The target was glutaredoxin, with the sequence: MNKMNIIMYTKNNCPNCMRAEFMFSACPTPVNIEKRNVDENEEHYEFLTKIMRSNTLPTFLVPDTHGSYEENGKMYEGYHGFEENLGRLQELLGL

The starting binder was an antibody Fv: VH: QVQLVQSGAEVKKPGASVKVSCKAFGYTFTNYSIHWVRQAPGQGLEWVGWIAKEIGYTNYAQKFQGRVTMTRDTSISTAYMELSRLRSDDTAVYYCARRMFRVHAFSIWGQGTMVTVSS VL: DIQMTQSPSSVSASVGDRVTIACRASESISNELNWYQQRPGKAPQLLIYAATSLQSGVPSRFSGSGSGTDFTLTINSLQPEDFATYYCQQDFSAVSTFGGGTKLEIK

Co-folded model of the target and the binder:
Amino acid sequence: MNKMNIIMYTKNNCPNCMRAEFMFSACPTPVNIEKRNVDENEEHYEFLTKIMRSNTLPTFLVPDTHGSYEENGKMYEGYHGFEENLGRLQELLGL
Amino acid sequence: QVQLVQSGAEVKKPGASVKVSCKAFGYTFTNYSIHWVRQAPGQGLEWVGWIAKEIGYTNYAQKFQGRVTMTRDTSISTAYMELSRLRSDDTAVYYCARRMFRVHAFSIWGQGTMVTVSS
Amino acid sequence: DIQMTQSPSSVSASVGDRVTIACRASESISNELNWYQQRPGKAPQLLIYAATSLQSGVPSRFSGSGSGTDFTLTINSLQPEDFATYYCQQDFSAVSTFGGGTKLEIK
């Protein structure tokens, strides 16, 4: 069983990003979190705002065979916001 | 000083391919995408596309879908645009450009590469 | 793709004149409209971004206005160096598009 790979877009000084990180760190299910900080790389900012059209951080790319986004041959769906998607994220992680 | 320097002029026959390079100086190459814009002689500007590094996502204008490939070599801070199955109406100056920090506008441009397609 | 319609296609004016160039988007692009100046044989140069913001080093005689679908570039008191071609560009969608250009010629 391979680890689920979740991509998380973040920024500096982001309380909800910290809350998401704590939730992932407490998760008993193995998950890999790739953080993409928009303050450290403008390509992250450009993708978040131009492609995903998200105005909320954190924003997640979650594996989804019916998702809207493709990376390295895998499909993902975008979840904009931590609080907005808390229930979905908890269900995905078996929490 | 931030700068984009492009490869030299190319002359190609119809049906061939061309690969234009764009070398970046004065900034962290991996932190910004490179966009490509072309201009046929006496005509306006036409956006060709771009590539985002981390996910390999590419986004091309519809008229170039299937004929253009954009790549990067981060070890030499260079972006590439390859256009295949060339025809005479692909004759144009091809520019690479970079966006401003946090702004969706092209503030840095390469000098342009003339590509001439003639039989 | 979002189409950008620019008018007029050319304008003839004298030094000191006020010139207005229009740009219309086929759908709302909020304020994500940029203006570029291009002199013959040179790469384009950014003048205005986000519809109204002047790029560093651009003289204050240039101004931009509009939002949604209708945008305007205004040049007050034309100078000799302003005779060039001007392009609008939307950068709202993933696929960026330019207007057809406006050539500003000396009368």

The site centered on the target helix from E42 to I51 and its flanking loops. It offered acidic side chains (D39, E42, E43, E46), nonpolar surface (V38, Y45, F47, I51) and a basic end (K50, R53). Binder residues are marked HC or LC for the heavy or light chain and numbered sequentially along each; unmarked residues belong to the target. All structures and effects on binding came from computational prediction, and none from laboratory measurement. Each round modified the template, the best design so far.

Round 1 combined HC T30S, HC W50Y and HC F101I. The threonine backbone had hydrogen-bonded to N41, the tryptophan had rested on E46 and I51, and the phenylalanine on E42. Per the model, binding moved neither clearly up nor down, and the template stayed. The pose changed, however: the tyrosine met H66 and G67, and the isoleucine R88, E91 and L92. The tie therefore said little about their fit at the original site.

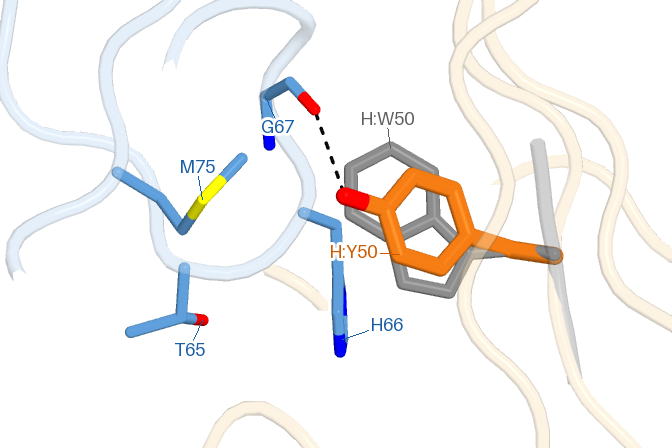
HC W50Y is shown near T65, H66, G67 and M75, with the old binder laid onto the new pose (old side chain gray, new orange, target residues blue). The close-ups each come from a single predicted structure, whose polar contacts are dashed; the discussion ignores those that don't recur across predictions.

Round 2 made HC R102G, HC H104R and HC S107E. The arginine had formed salt bridges with D39 and E42, the histidine had touched T49 and K50, and the serine had no steady partner. In silico, affinity declined steeply, and no reliable pose emerged. Glycine probably sacrificed a charged anchor, while the new arginine may have been repelled by K50.

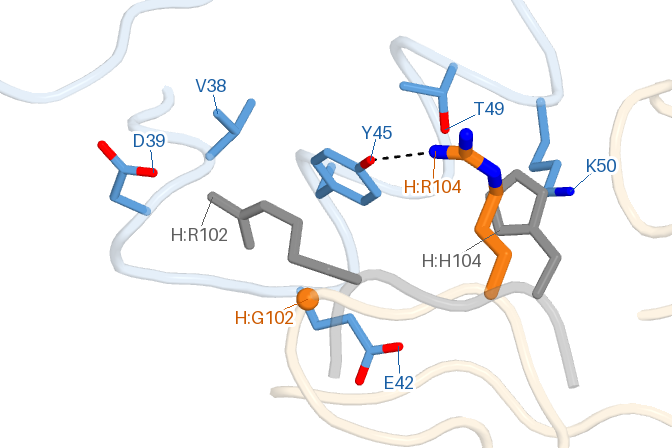
HC H104R and HC R102G are shown with V38, D39, E42, Y45, T49 and K50.

Round 3 tried HC K53T, HC R99D and HC R102S. The lysine backbone had bonded to E43, HC R99 had paired with E46, and HC R102 with D39 and E42. Judged against the template, the set conferred greatly diminished predicted binding, with no dependable pose. Removing three positive charges and adding a negative one likely suited this acidic surface poorly.

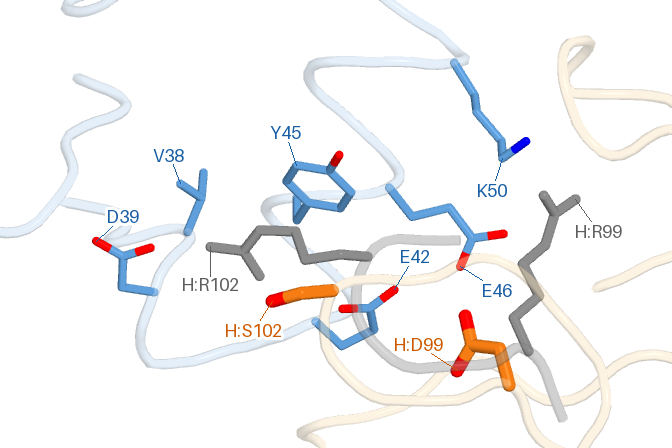
HC R102S and HC R99D appear with V38, D39, E42, Y45, E46 and K50.

Round 4 paired HC Y32R with LC A94W. The tyrosine had lain against E42, and the alanine had grazed K50 and I51. This form was predicted to grip far less tightly and could not be placed with confidence. Tryptophan may have crowded the interface, but neither substitution was tested alone.

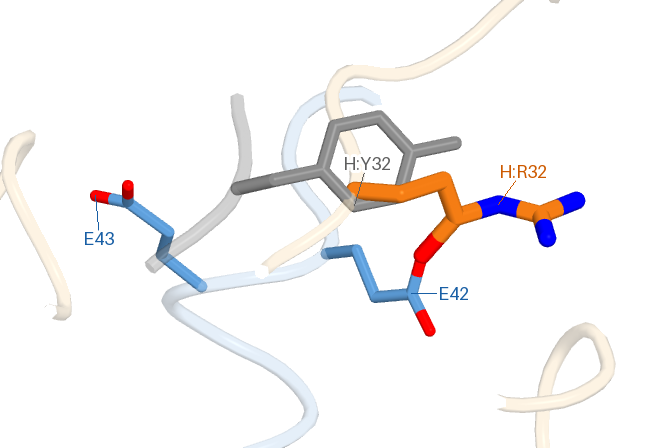
HC Y32R is drawn with E42 and E43.

Round 5 made HC R102K alone. Besides its two salt bridges, the arginine had contacted V38 and Y45. Per the model, binding moved upward, and the variant became the template. Lysine kept those contacts and the D39 bridge but lost the E42 bridge, while HC A52 gained contact with E43 and HC F101 with D39. A smaller cation perhaps let neighboring residues settle closer.

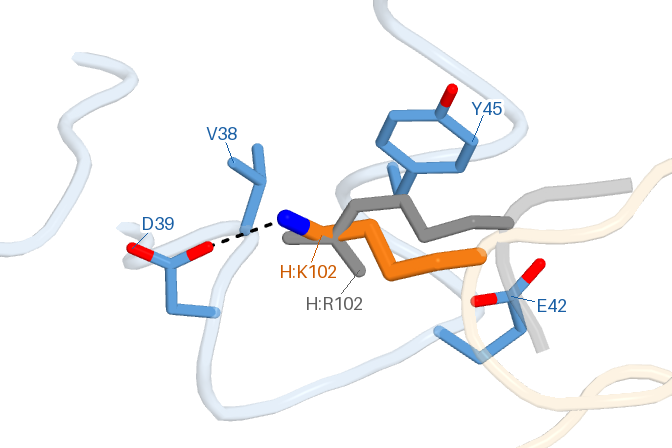
HC R102K is shown with V38, D39, E42 and Y45.

Round 6 introduced HC R99N and LC F92Y. The arginine had bridged to E46 while lying near the like-charged K50; the phenylalanine backbone had bonded to R53. In silico, affinity was on par with the template, which was retained. Asparagine hydrogen-bonded to E46, and tyrosine added a bond to R53. These bonds and reduced repulsion may have offset the lost salt bridge.

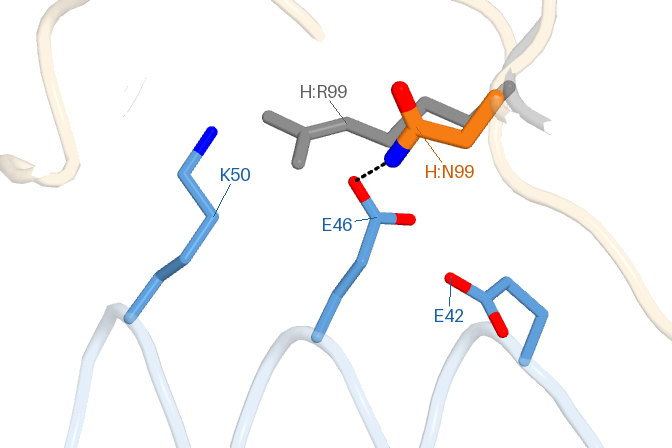
HC R99N appears with E42, E46 and K50.

Round 7 combined HC I55L and HC K102W. The isoleucine had touched R36 and F47, and the lysine had lain along V38 and Y45 to reach D39. Against the template, the pair conferred much weaker computed binding and no trustworthy pose. Exchanging the D39 salt bridge for a bulky neutral ring seemed the likelier cause.

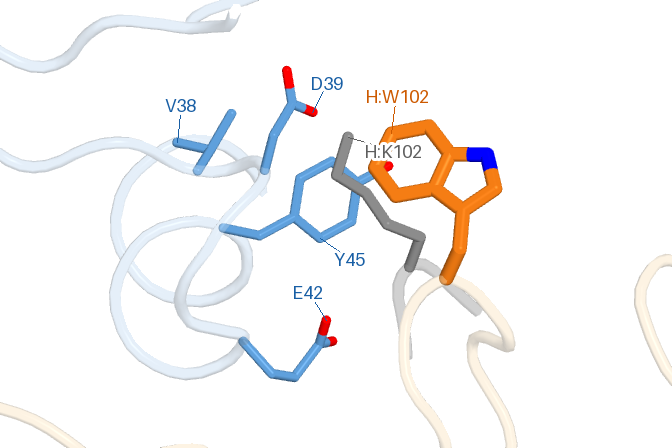
HC K102W, laid onto the earlier design's pose, is shown with V38, D39, E42 and Y45.

Round 8 made HC N31G, HC A52F and HC K102L. The asparagine had bonded to N41 and the backbones of E42 and E43, the alanine had touched E43, and the lysine had paired with D39. The modelled grip was far looser, and the pose uncertain. Lost charge, a more flexible loop and crowding at E43 could each have contributed.

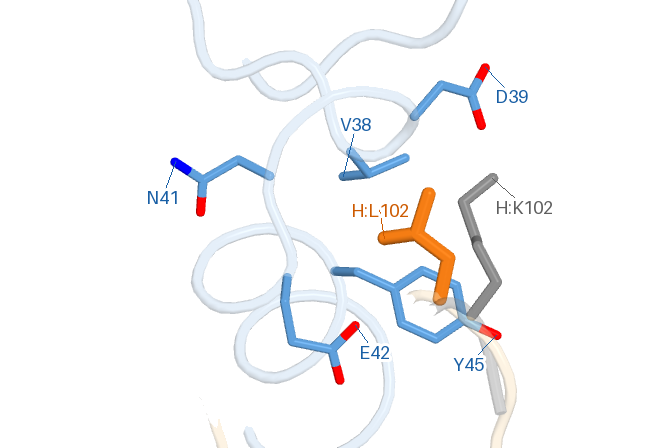
HC K102L is drawn with V38, D39, N41, E42 and Y45.

Round 9 tried HC Y32Q, HC F101H and LC A94R. Both rings had leaned on E42, the phenylalanine also on D39, while the alanine had skimmed K50, I51 and R53. Per the model, binding moved downward. Yet glutamine and histidine preserved the packing, histidine bonded to E42, and arginine bonded to the I51 backbone. Although HC A52 lost E43, the contacts did not readily explain the decline.

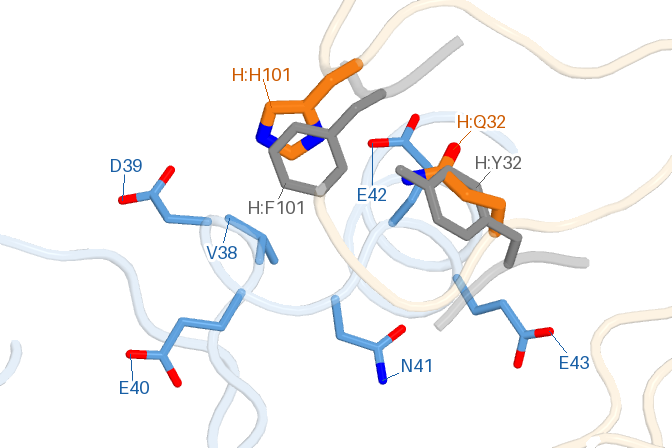
HC F101H and HC Y32Q appear with target residues V38 through E43.

Round 10 introduced HC K53N, HC E54S and HC G56S in CDR-H2. The lysine had brushed E43, the glutamate backbone had bonded to it, and the glycine had just reached N72. In silico, affinity improved greatly, and all three entered the template. HC N53 and HC S54 both made backbone hydrogen bonds to E43, and that serine's hydroxyl added another, although HC R72 lost its salt bridge there. Replacing an acid with a small hydrogen-bond donor beside a carboxylate plausibly helped, but its share was not isolated.

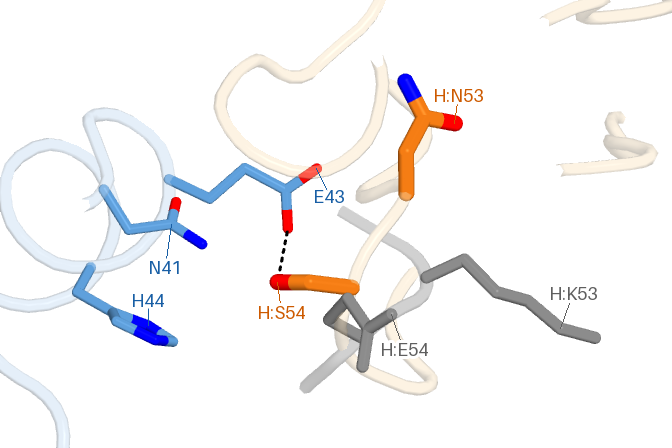
HC E54S and HC K53N are shown with N41, E43 and H44.

Round 11 paired HC W50K with HC I55S. The tryptophan had covered E46 and I51, and the isoleucine had touched R36. Judged against the template, the pair conferred sharply diminished predicted binding, without a credible pose. The loss of two nonpolar side chains probably outweighed any attraction between lysine and E46.

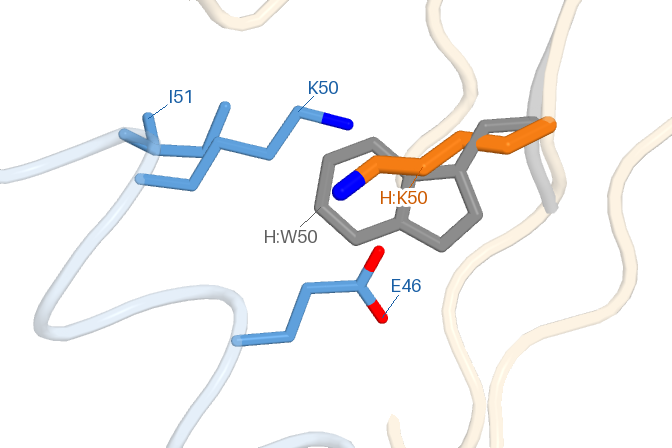
HC W50K, laid onto the earlier design's pose, appears with E46, K50 and I51.

Round 12 made HC H104Q and HC S107E. The histidine had hydrogen-bonded to T49; the serine had lacked a lasting contact. This form was predicted to grip more tightly and became the template. Glutamine kept the T49 bond, glutamate found no steady partner, and HC K102 gained packing against D39. A subtle adjustment of CDR-H3 was possible, but the contacts left the cause unclear.

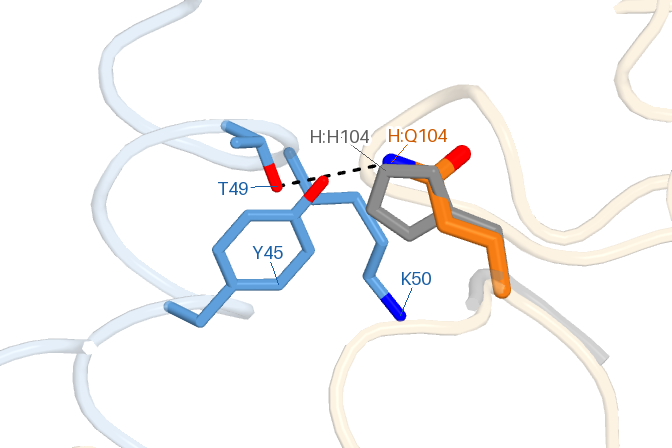
HC H104Q is drawn with Y45, T49 and K50.

Round 13 combined HC S33Y and LC F92R. The serine had hydrogen-bonded to E46, and the phenylalanine had lightly touched K50 and R53. Per the model, binding moved far downward. Tyrosine pressed against E43 and E46, while HC H35 lost its bond to E46 and HC W50 its packing there. Arginine bonded to R53 through its backbone but brought like charges together. Both the disturbance around E46 and this repulsion were plausible causes.

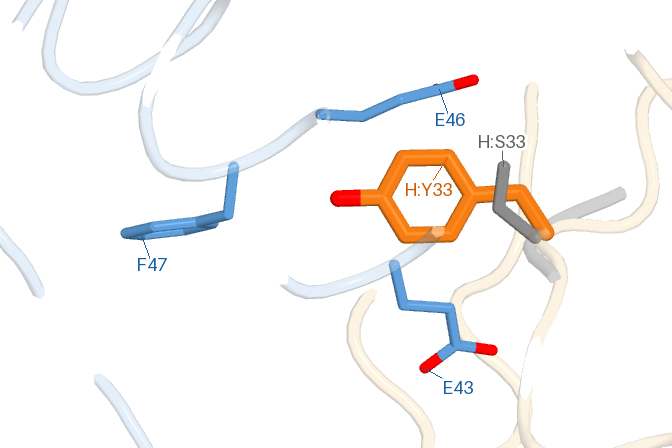
HC S33Y is shown with E43, E46 and F47.

Round 14 tested LC F92Y alone, replacing the same glancing contact with K50 and R53. In silico, affinity was about level with the template, which stayed. Tyrosine lay against R53 and hydrogen-bonded to it. Such bonds may have gained little because they replaced bonds to water.

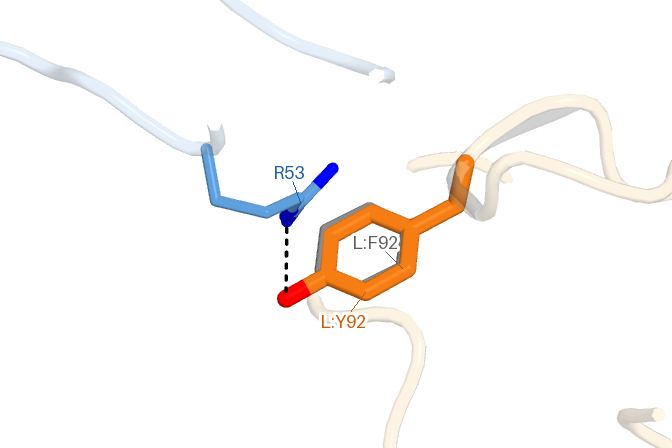
LC F92Y appears with R53.

Round 15 tried HC S56P and LC F92L. The serine had bonded to N72, and the phenylalanine had grazed K50 and R53. The pair conferred essentially no change in predicted binding and was not adopted. Proline rested on E71, and leucine scarcely reached K50, suggesting that both positions were peripheral.

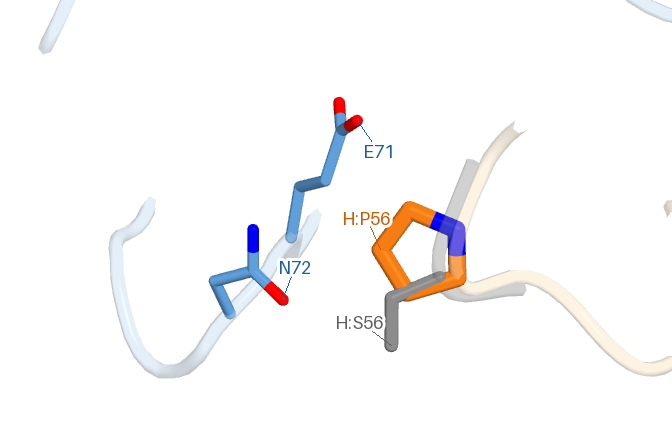
HC S56P is drawn with E71 and N72.

Round 16 made the reversion HC K102R. The lysine had paired with D39 and lain against V38 and Y45. The arginine form gripped less tightly in the model. It regained the E42 salt bridge, but its own packing on V38 and D39 disappeared, as did the HC F101 contact with D39 and the HC N31 bond to N41. As in round 5, fit apparently mattered more than an extra ion pair.

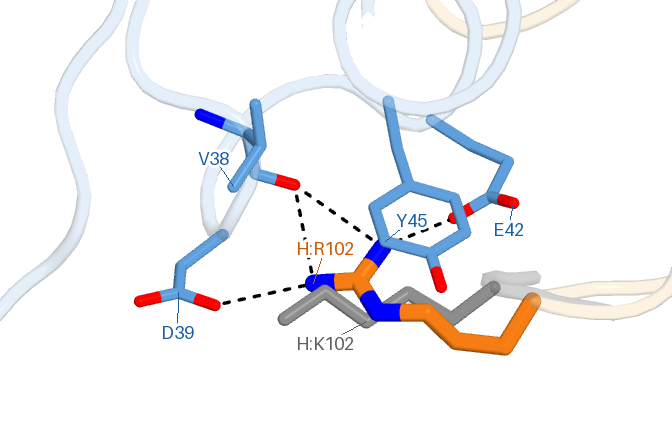
HC K102R is shown with V38, D39, E42 and Y45.

Round 17 introduced HC R99Y and HC M100F. The arginine had bridged to both E42 and E46, and the methionine had brushed E42. Per the model, binding moved steeply downward. Tyrosine lay on E46 and phenylalanine on E42, but neither could supply a salt bridge. Because neutral asparagine had been tolerated in round 6, on an earlier template, bulk may have mattered alongside charge.

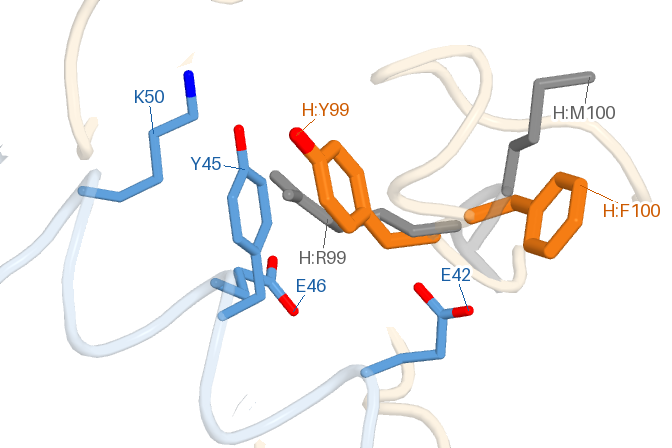
HC R99Y and HC M100F appear with E42, Y45, E46 and K50.

The best design was the template from round 12, carrying HC K53N, HC E54S, HC G56S, HC R102K, HC H104Q and HC S107E. It had a confidently modelled interface and was predicted to bind far better than the starting Fv.

Its sequence was: VH: QVQLVQSGAEVKKPGASVKVSCKAFGYTFTNYSIHWVRQAPGQGLEWVGWIANSISYTNYAQKFQGRVTMTRDTSISTAYMELSRLRSDDTAVYYCARRMFKVQAFEIWGQGTMVTVSS VL: DIQMTQSPSSVSASVGDRVTIACRASESISNELNWYQQRPGKAPQLLIYAATSLQSGVPSRFSGSGSGTDFTLTINSLQPEDFATYYCQQDFSAVSTFGGGTKLEIK

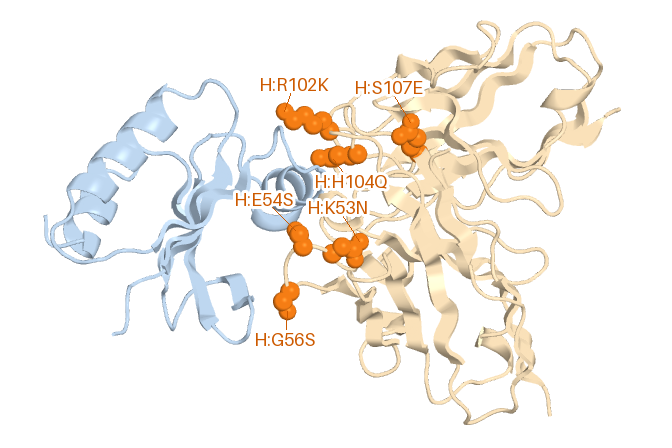
The final complex is shown with the target pale blue, the binder pale orange and the side chains that differ from the start as orange spheres.

Overall, the predictions favored a binder that met the target's acids with well-fitted cations and hydrogen-bond donors. Lysine was preferred to arginine at HC 102, facing D39. Small, neutral polar residues at HC 53 and HC 54 suited E43, while HC S33, HC H35 and HC R99 surrounded E46. HC N31 held N41, and HC Q104, adopted together with HC E107, held T49. Nonpolar packing came from HC W50, HC I55 and HC Y57 over F47 and I51, and from HC Y32 and HC F101 at E42.

The predictions disfavored combinations that removed the charge at HC 102, put large rings at HC 33, HC 52 or HC 99, enlarged LC A94, or stripped the nonpolar side chains from CDR-H2. Neutral substitutions at HC 56 and LC 92 were tolerated, but added contacts alone did not ensure stronger predicted binding.